User: What surface of the target, an ester cyclase from Nisaea, does this nanobody cover?
Target: MTNKEIVQRFNHACLAGGDAQVFDEIFHPDFVNHTTIPGMGSGIDSMRNAIFNLLHVGLSDIRVEIDDQLEEGDKVATRKRILARHTGTLAGVPATGRAVEINVYDIVRLKDGRYIEHWGLNTLPLVVQSLKNG
Starting nanobody: QVQLQESGGGLVQAGGSLRLSCAASGTDLDPFFMGWYRQAPGKERELVAGIYIGGTAIYADSVKGRFTISRDNAKNTVYLQMNSLKPEDTAVYYCAVIPANGTTTSREGLYWGQGTQVTVSS

Predicted starting complex, target first:
Amino acid sequence: MTNKEIVQRFNHACLAGGDAQVFDEIFHPDFVNHTTIPGMGSGIDSMRNAIFNLLHVGLSDIRVEIDDQLEEGDKVATRKRILARHTGTLAGVPATGRAVEINVYDIVRLKDGRYIEHWGLNTLPLVVQSLKNG
Amino acid sequence: QVQLQESGGGLVQAGGSLRLSCAASGTDLDPFFMGWYRQAPGKERELVAGIYIGGTAIYADSVKGRFTISRDNAKNTVYLQMNSLKPEDTAVYYCAVIPANGTTTSREGLYWGQGTQVTVSS
């Protein structure tokens, strides 16, 4: 698989699909997440907690639309949207039933076909604020 | 720009209590995350407790059962009630905020207070 295809597999099988077995295959043991949410950790656990204990708890019908992908050397940059419904508690906000769209830009570095570093920026905080207020 | 004002630090005997407060100003939106980190001499800054916009609280294992975090979204203020204090809790305590439009670990995503000293004597 190419580095871009590995990133596509992560987004569709793990992030959207919640497939823990594919998740366990994606990450290098030395993985570091430079962009994490407080309390989630900074290694593989940060991604596991964000996907399975935050997003999949608070959201259902999760889909990922990859809008753009660029690759240079061992890094893949992805512009994507996470589309879902707010059907559980998300960051302490009780379910509203509303459709949500989270915009995400991230960069991953791959080593030996596995994620070894991650940097990201996303609109989850803004989306949660909107769900709380309105 | 988000601005943070901490208060409530001081000197206390072991077994005592302190309550830290931090007010966030300079934003119209409720912060996504508000919390407390601490840094003892010669150690790295560590998360002590945090609370998300919807009220979910997180705690370091070393303070569970002794510390309680709460937030008042109307005032954009976070509180840390510290009970059963131990000498190892001695540190500078920093308020930290992720605004609604920020990220968790970038310089642009996390805003810090100036810190308040907590000293626990035996």

Model: It covers two target loops, around Pro38 and Ala91, a strand bearing Leu121, and the helix carrying Pro125, Val128, Gln129 and Lys132. Numbering is sequential along each chain, with no antibody scheme. All structures and binding outcomes here are computed, not measured.

User: In the first trial, weaker or stronger: the binder with tyrosine 52 to phenylalanine and threonine 103 to phenylalanine?

Model: Neither, by prediction, so neither mutation is kept. In CDR2, Phe52 still meets the target's Ile37 and Ala91 but loses tyrosine's hydrogen bond to the Pro38 backbone, suggesting the hydroxyl is dispensable. In CDR3, Phe103 rests against target Leu121, as threonine does.

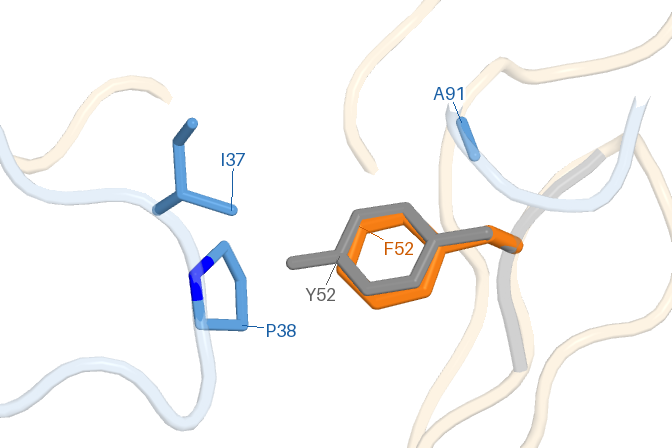
Tyrosine 52 to phenylalanine (old side chain gray, new orange) beside target Ile37, Pro38 and Ala91 (blue). Each close-up shows one of several predicted models, with close polar atoms joined by dashes; the discussion ignores those that don't recur across predictions.

User: Does glycine 54 to leucine cost us anything in binding?

Model: Yes, predicted binding falls sharply, and no reliable complex emerges. Gly54 in CDR2 makes a backbone-to-backbone hydrogen bond with target Ala91, an approach probably too close for a bulky side chain.

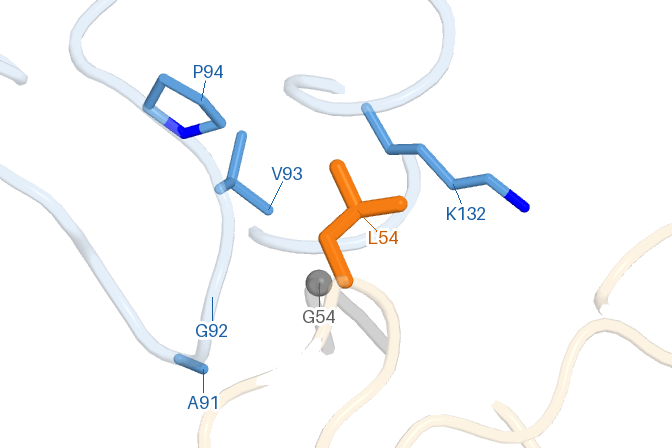
Glycine 54 to leucine near target Ala91, Gly92 and Val93.

User: Suppose glycine 54 to valine were present. Would this be a poorer binder?

Model: Yes, far poorer in the prediction, again without a trustworthy pose. Even this smaller side chain may crowd the target's Ala91 loop, or the turn may need backbone angles that suit glycine.

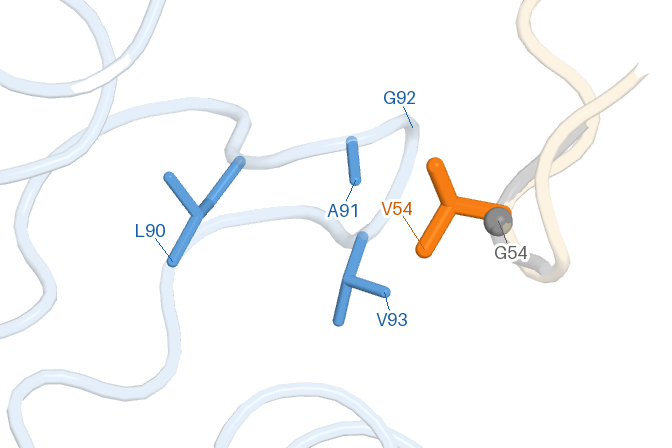
Glycine 54 to valine, overlaid on the earlier pose, near target Ala91 and Gly92.

User: How should isoleucine 58 to leucine rank against the best design so far?

Model: Level in predicted binding, so the starting design stays. Ile58 in CDR2 lies against target Pro38, while leucine only grazes Pro38 and Gly39. That snug fit apparently contributes little.

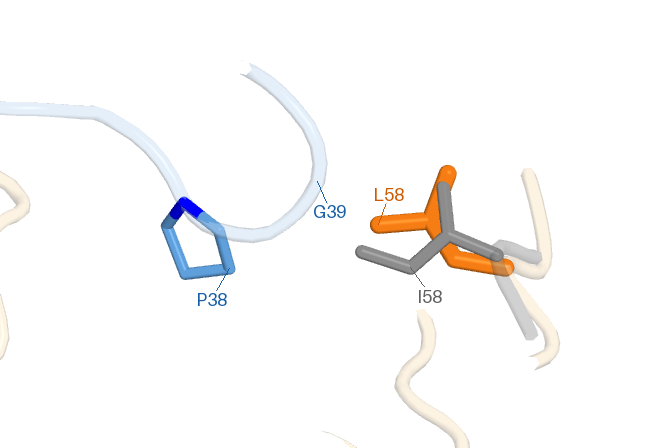
Isoleucine 58 to leucine beside target Pro38 and Gly39.

User: Weaker or stronger with tyrosine 52 to phenylalanine plus glycine 54 to leucine?

Model: Much weaker, as modelled, with no dependable placement on the target. Leu54 alone has the same effect, so disrupting the approach to target Ala91 is the likely cause.

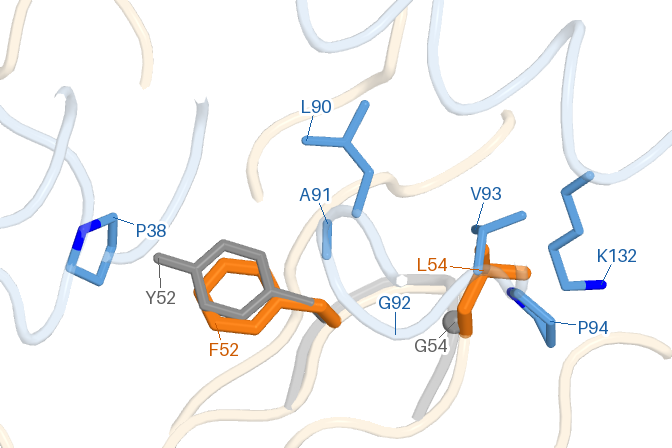
Tyrosine 52 to phenylalanine and glycine 54 to leucine, overlaid on the earlier pose, near target Pro38 and Ala91.

User: Does tyrosine 52 to serine cost any binding?

Model: Yes, a great deal is predicted to go, and the pose becomes uncertain. Serine keeps a hydroxyl but lacks the ring spanning target Ile37 and Ala91. Since phenylalanine is tolerated in the first trial, the ring is probably what matters.

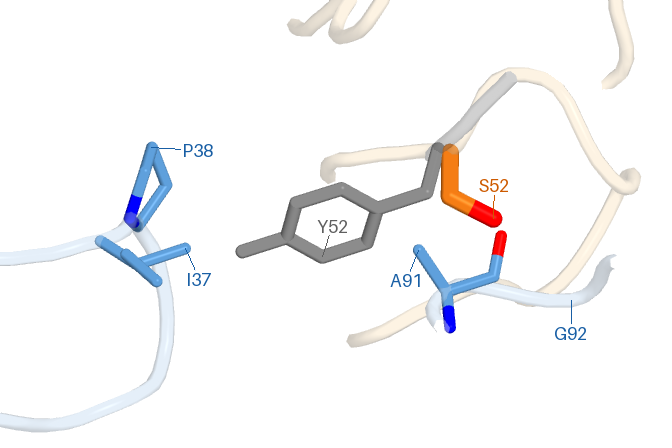
Tyrosine 52 to serine, overlaid on the earlier pose, near target Ile37, Pro38 and Ala91.

User: Suppose we had isoleucine 58 to tyrosine and arginine 107 to serine. Would it bind more poorly?

Model: No, it is predicted to bind better and becomes the best design so far. Position 58 trades target Pro38 for Met40, whose flexible, sulfur-containing side chain suits an aromatic partner. Position 107 in CDR3 has no lasting target contact with either residue here. The mutations arrive together, so neither earns sole credit.

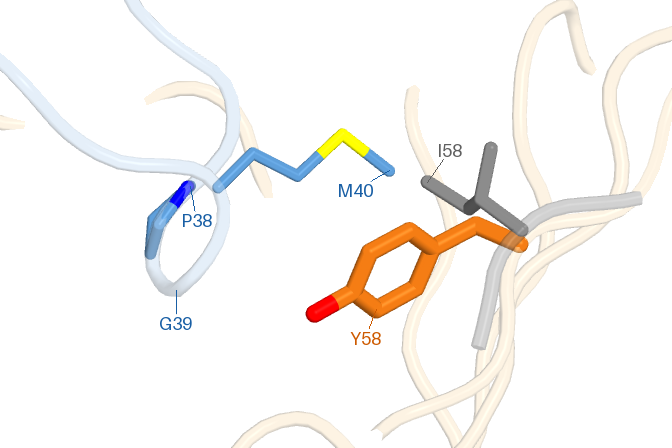
Isoleucine 58 to tyrosine beside target Pro38, Gly39 and Met40.

User: Where does isoleucine 53 to proline with threonine 56 to glutamate rank against that design?

Model: Far below it in predicted binding. In CDR2, Pro53 replaces isoleucine's packing against target Gln129 and Lys132 with a backbone hydrogen bond to Lys132. Glu56 loses threonine's hydrogen bond to the target's Gly92 backbone and only skims that loop. The binder shifts: its Ile98 meets Pro38, but its Phe32 and Ala100 lose helix contacts. Either mutation could be responsible.

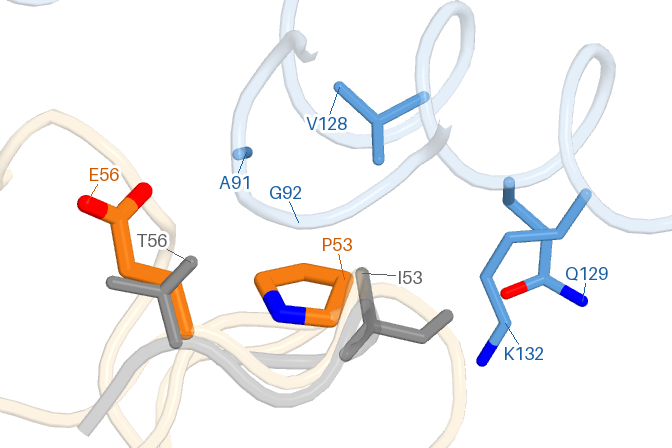
Isoleucine 53 to proline and threonine 56 to glutamate near target Gly92, Gln129 and Lys132.

User: Weaker or stronger with glycine 55 to arginine?

Model: Far weaker, by prediction. Gly55 brushes target Ala91 and Gly92, whereas arginine finds no stable partner, and the binder's Thr56 loses its hydrogen bond to Gly92. Replacing glycine may distort this CDR2 turn.

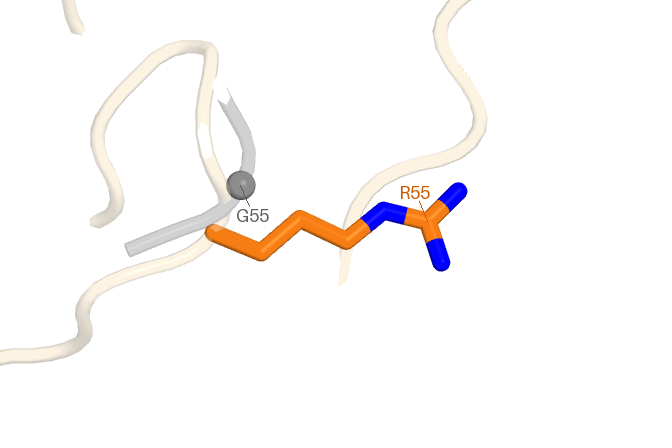
Glycine 55 to arginine, with no target residue close enough to draw.

User: Do isoleucine 53 to lysine and serine 106 to asparagine cost us binding?

Model: Yes, the predicted loss is large, leaving no credible pose. Lys53 would put a positive charge where isoleucine nestles against target Lys132, which could repel it. Ser106 in CDR3 only grazes target His34, but a contribution from asparagine cannot be excluded.

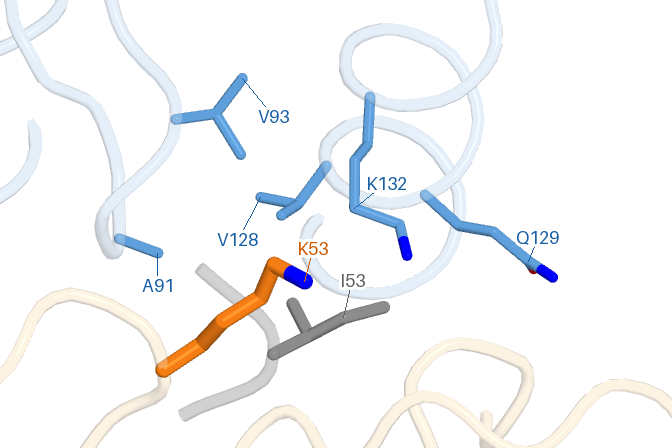
Isoleucine 53 to lysine near target Val128, Gln129 and Lys132.

User: Suppose leucine 29 to isoleucine were present. Would the binder be poorer?

Model: Yes, much poorer, as computed. Leu29 in CDR1 leans on target Gln129, and isoleucine loses that contact. The binder's Asp30 and Ile53 gain helix contacts, but its Phe32 leaves Pro125 and Val128, and its Tyr52 leaves Ala91. Isoleucine branches next to the backbone, which may reshape the loop.

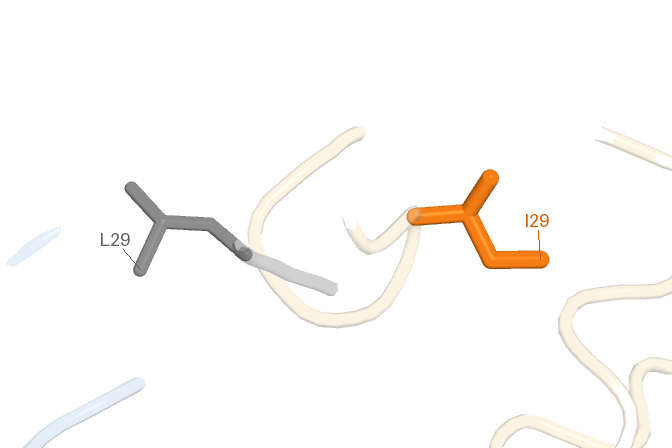
Leucine 29 to isoleucine, with the old binder overlaid on the new pose and no target residue close enough to draw.

User: How does alanine 100 to glutamate with asparagine 101 to glycine rank?

Model: Below the best design so far, in the prediction. In CDR3, Glu100 keeps alanine's contact with target Gln129 and adds a hydrogen bond to it. Gly101 loses asparagine's light touch on target Leu126, while the binder's Thr104 reaches Ile37. These contacts don't explain the decline.

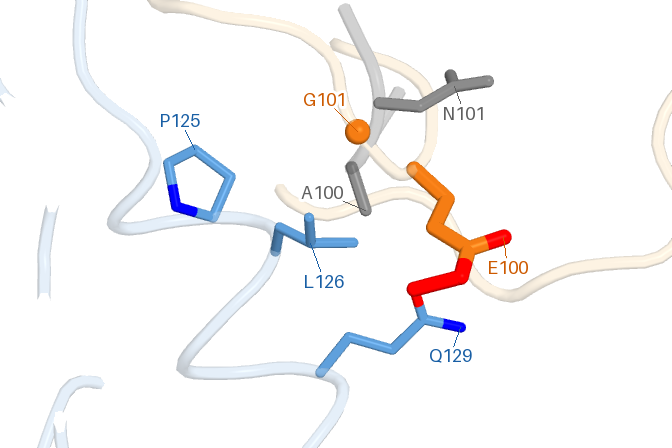
Alanine 100 to glutamate and asparagine 101 to glycine near target Pro125, Leu126 and Gln129.

User: Weaker or stronger with phenylalanine 32 to tryptophan?

Model: Stronger, as modelled, making this the best design so far. In CDR1, Trp32 keeps phenylalanine's contacts with target Pro125 and Val128 and extends to Ala91 and Leu124. The larger ring seems to fill the hydrophobic space between loop and helix. The binder's Asp30 also gains a salt bridge with Lys132, and its Ile53 reaches Val128.

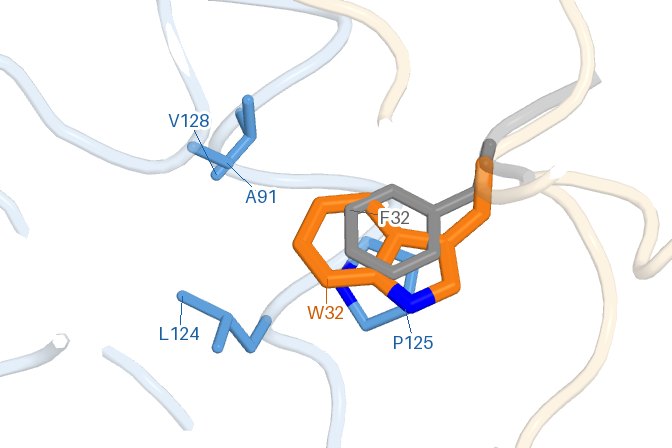
Phenylalanine 32 to tryptophan among target Ala91, Leu124, Pro125 and Val128.

User: Does leucine 29 to glycine cost anything?

Model: No, it gains predicted binding and is carried forward. Gly29 gives up most of leucine's contact with target Gln129, but the backbone of the binder's Asp28 now hydrogen-bonds to that residue. Glycine may let CDR1 settle in a way that leucine and isoleucine hinder.

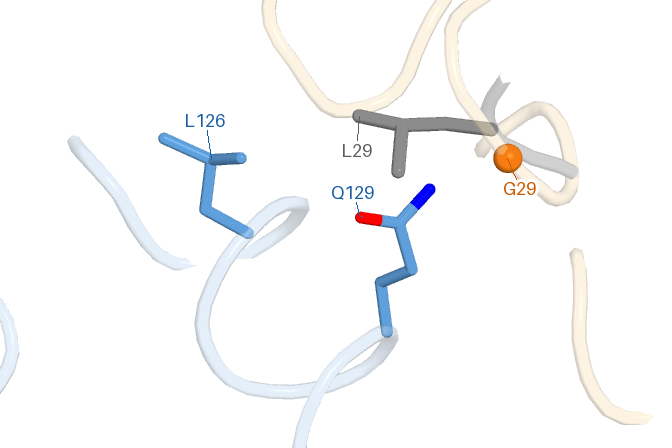
Leucine 29 to glycine near target Leu126 and Gln129.

User: Suppose we had tryptophan 32 to phenylalanine and threonine 56 to serine. A poorer binder?

Model: Yes, a poorer one is predicted. Phe32 no longer reaches target Ala91 and Leu124, and the binder's Asp30 loses its salt bridge with Lys132. Ser56 preserves the hydrogen bond to target Gly92. Given tryptophan's earlier gain on its own, the smaller ring is the likelier cause.

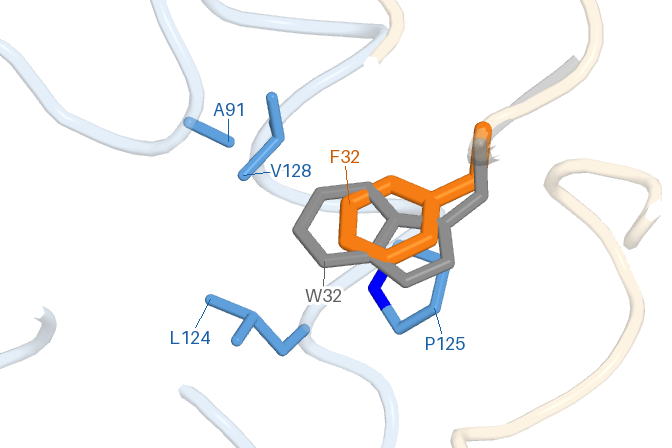
Tryptophan 32 to phenylalanine among target Ala91, Leu124, Pro125 and Val128.

User: How should isoleucine 53 to serine rank against the best design so far?

Model: Below it, by prediction. Serine exchanges packing against target Val128, Gln129 and Lys132 for a backbone hydrogen bond to Lys132. The binder's Asp28 and Asp30 also lose their backbone hydrogen bonds to Gln129, and its Ala100 leaves Pro125. Isoleucine's nonpolar bulk probably steadies the binder against the helix.

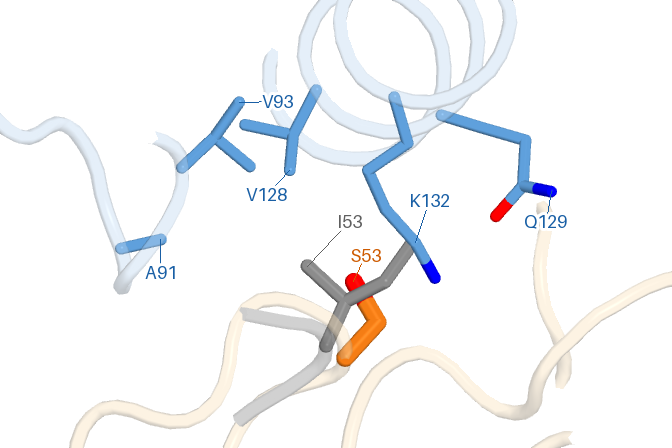
Isoleucine 53 to serine near target Val128, Gln129 and Lys132.

User: Which design is best overall?

Model: The one combining leucine 29 to glycine, phenylalanine 32 to tryptophan, isoleucine 58 to tyrosine and arginine 107 to serine. It is predicted to bind far better than the starting design, with a confidently modelled interface.
Its sequence: QVQLQESGGGLVQAGGSLRLSCAASGTDGDPWFMGWYRQAPGKERELVAGIYIGGTAYYADSVKGRFTISRDNAKNTVYLQMNSLKPEDTAVYYCAVIPANGTTTSSEGLYWGQGTQVTVSS

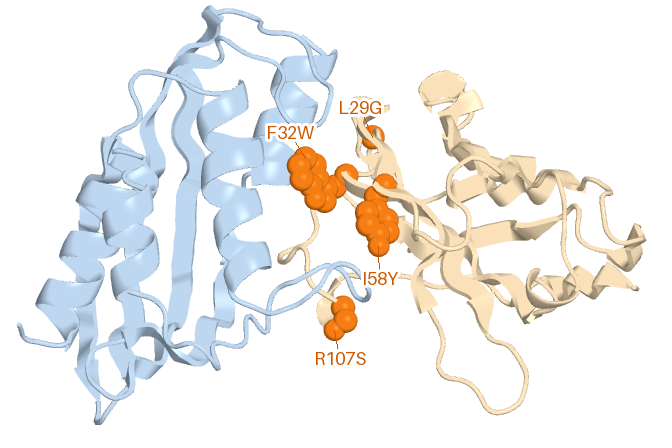
The final complex, target pale blue and binder pale orange, with side chains that differ from the start as orange spheres.

User: What does this target want from a binder?

Model: Along the target's helix, the predictions favor tryptophan at binder position 32, reaching from Val128 across to Ala91, and isoleucine at 53. Glycine at 29 appears to help the CDR1 backbone meet Gln129, while the binder's Asp30 pairs with Lys132.

At the target's loops, they favor an aromatic ring at 52 against Ile37, glycines at 54 and 55 beside Ala91, and a small hydroxyl side chain at 56 for the Gly92 backbone. Tyrosine at 58, against Met40, is favored in combination with serine at 107, which meets Pro38 in the final model.

They disfavor bulk at 54 or 55, serine at 52 or 53, and isoleucine at 29. Proline or lysine at 53 and glutamate at 56 or 100 are also suspect, though each appears only alongside another mutation.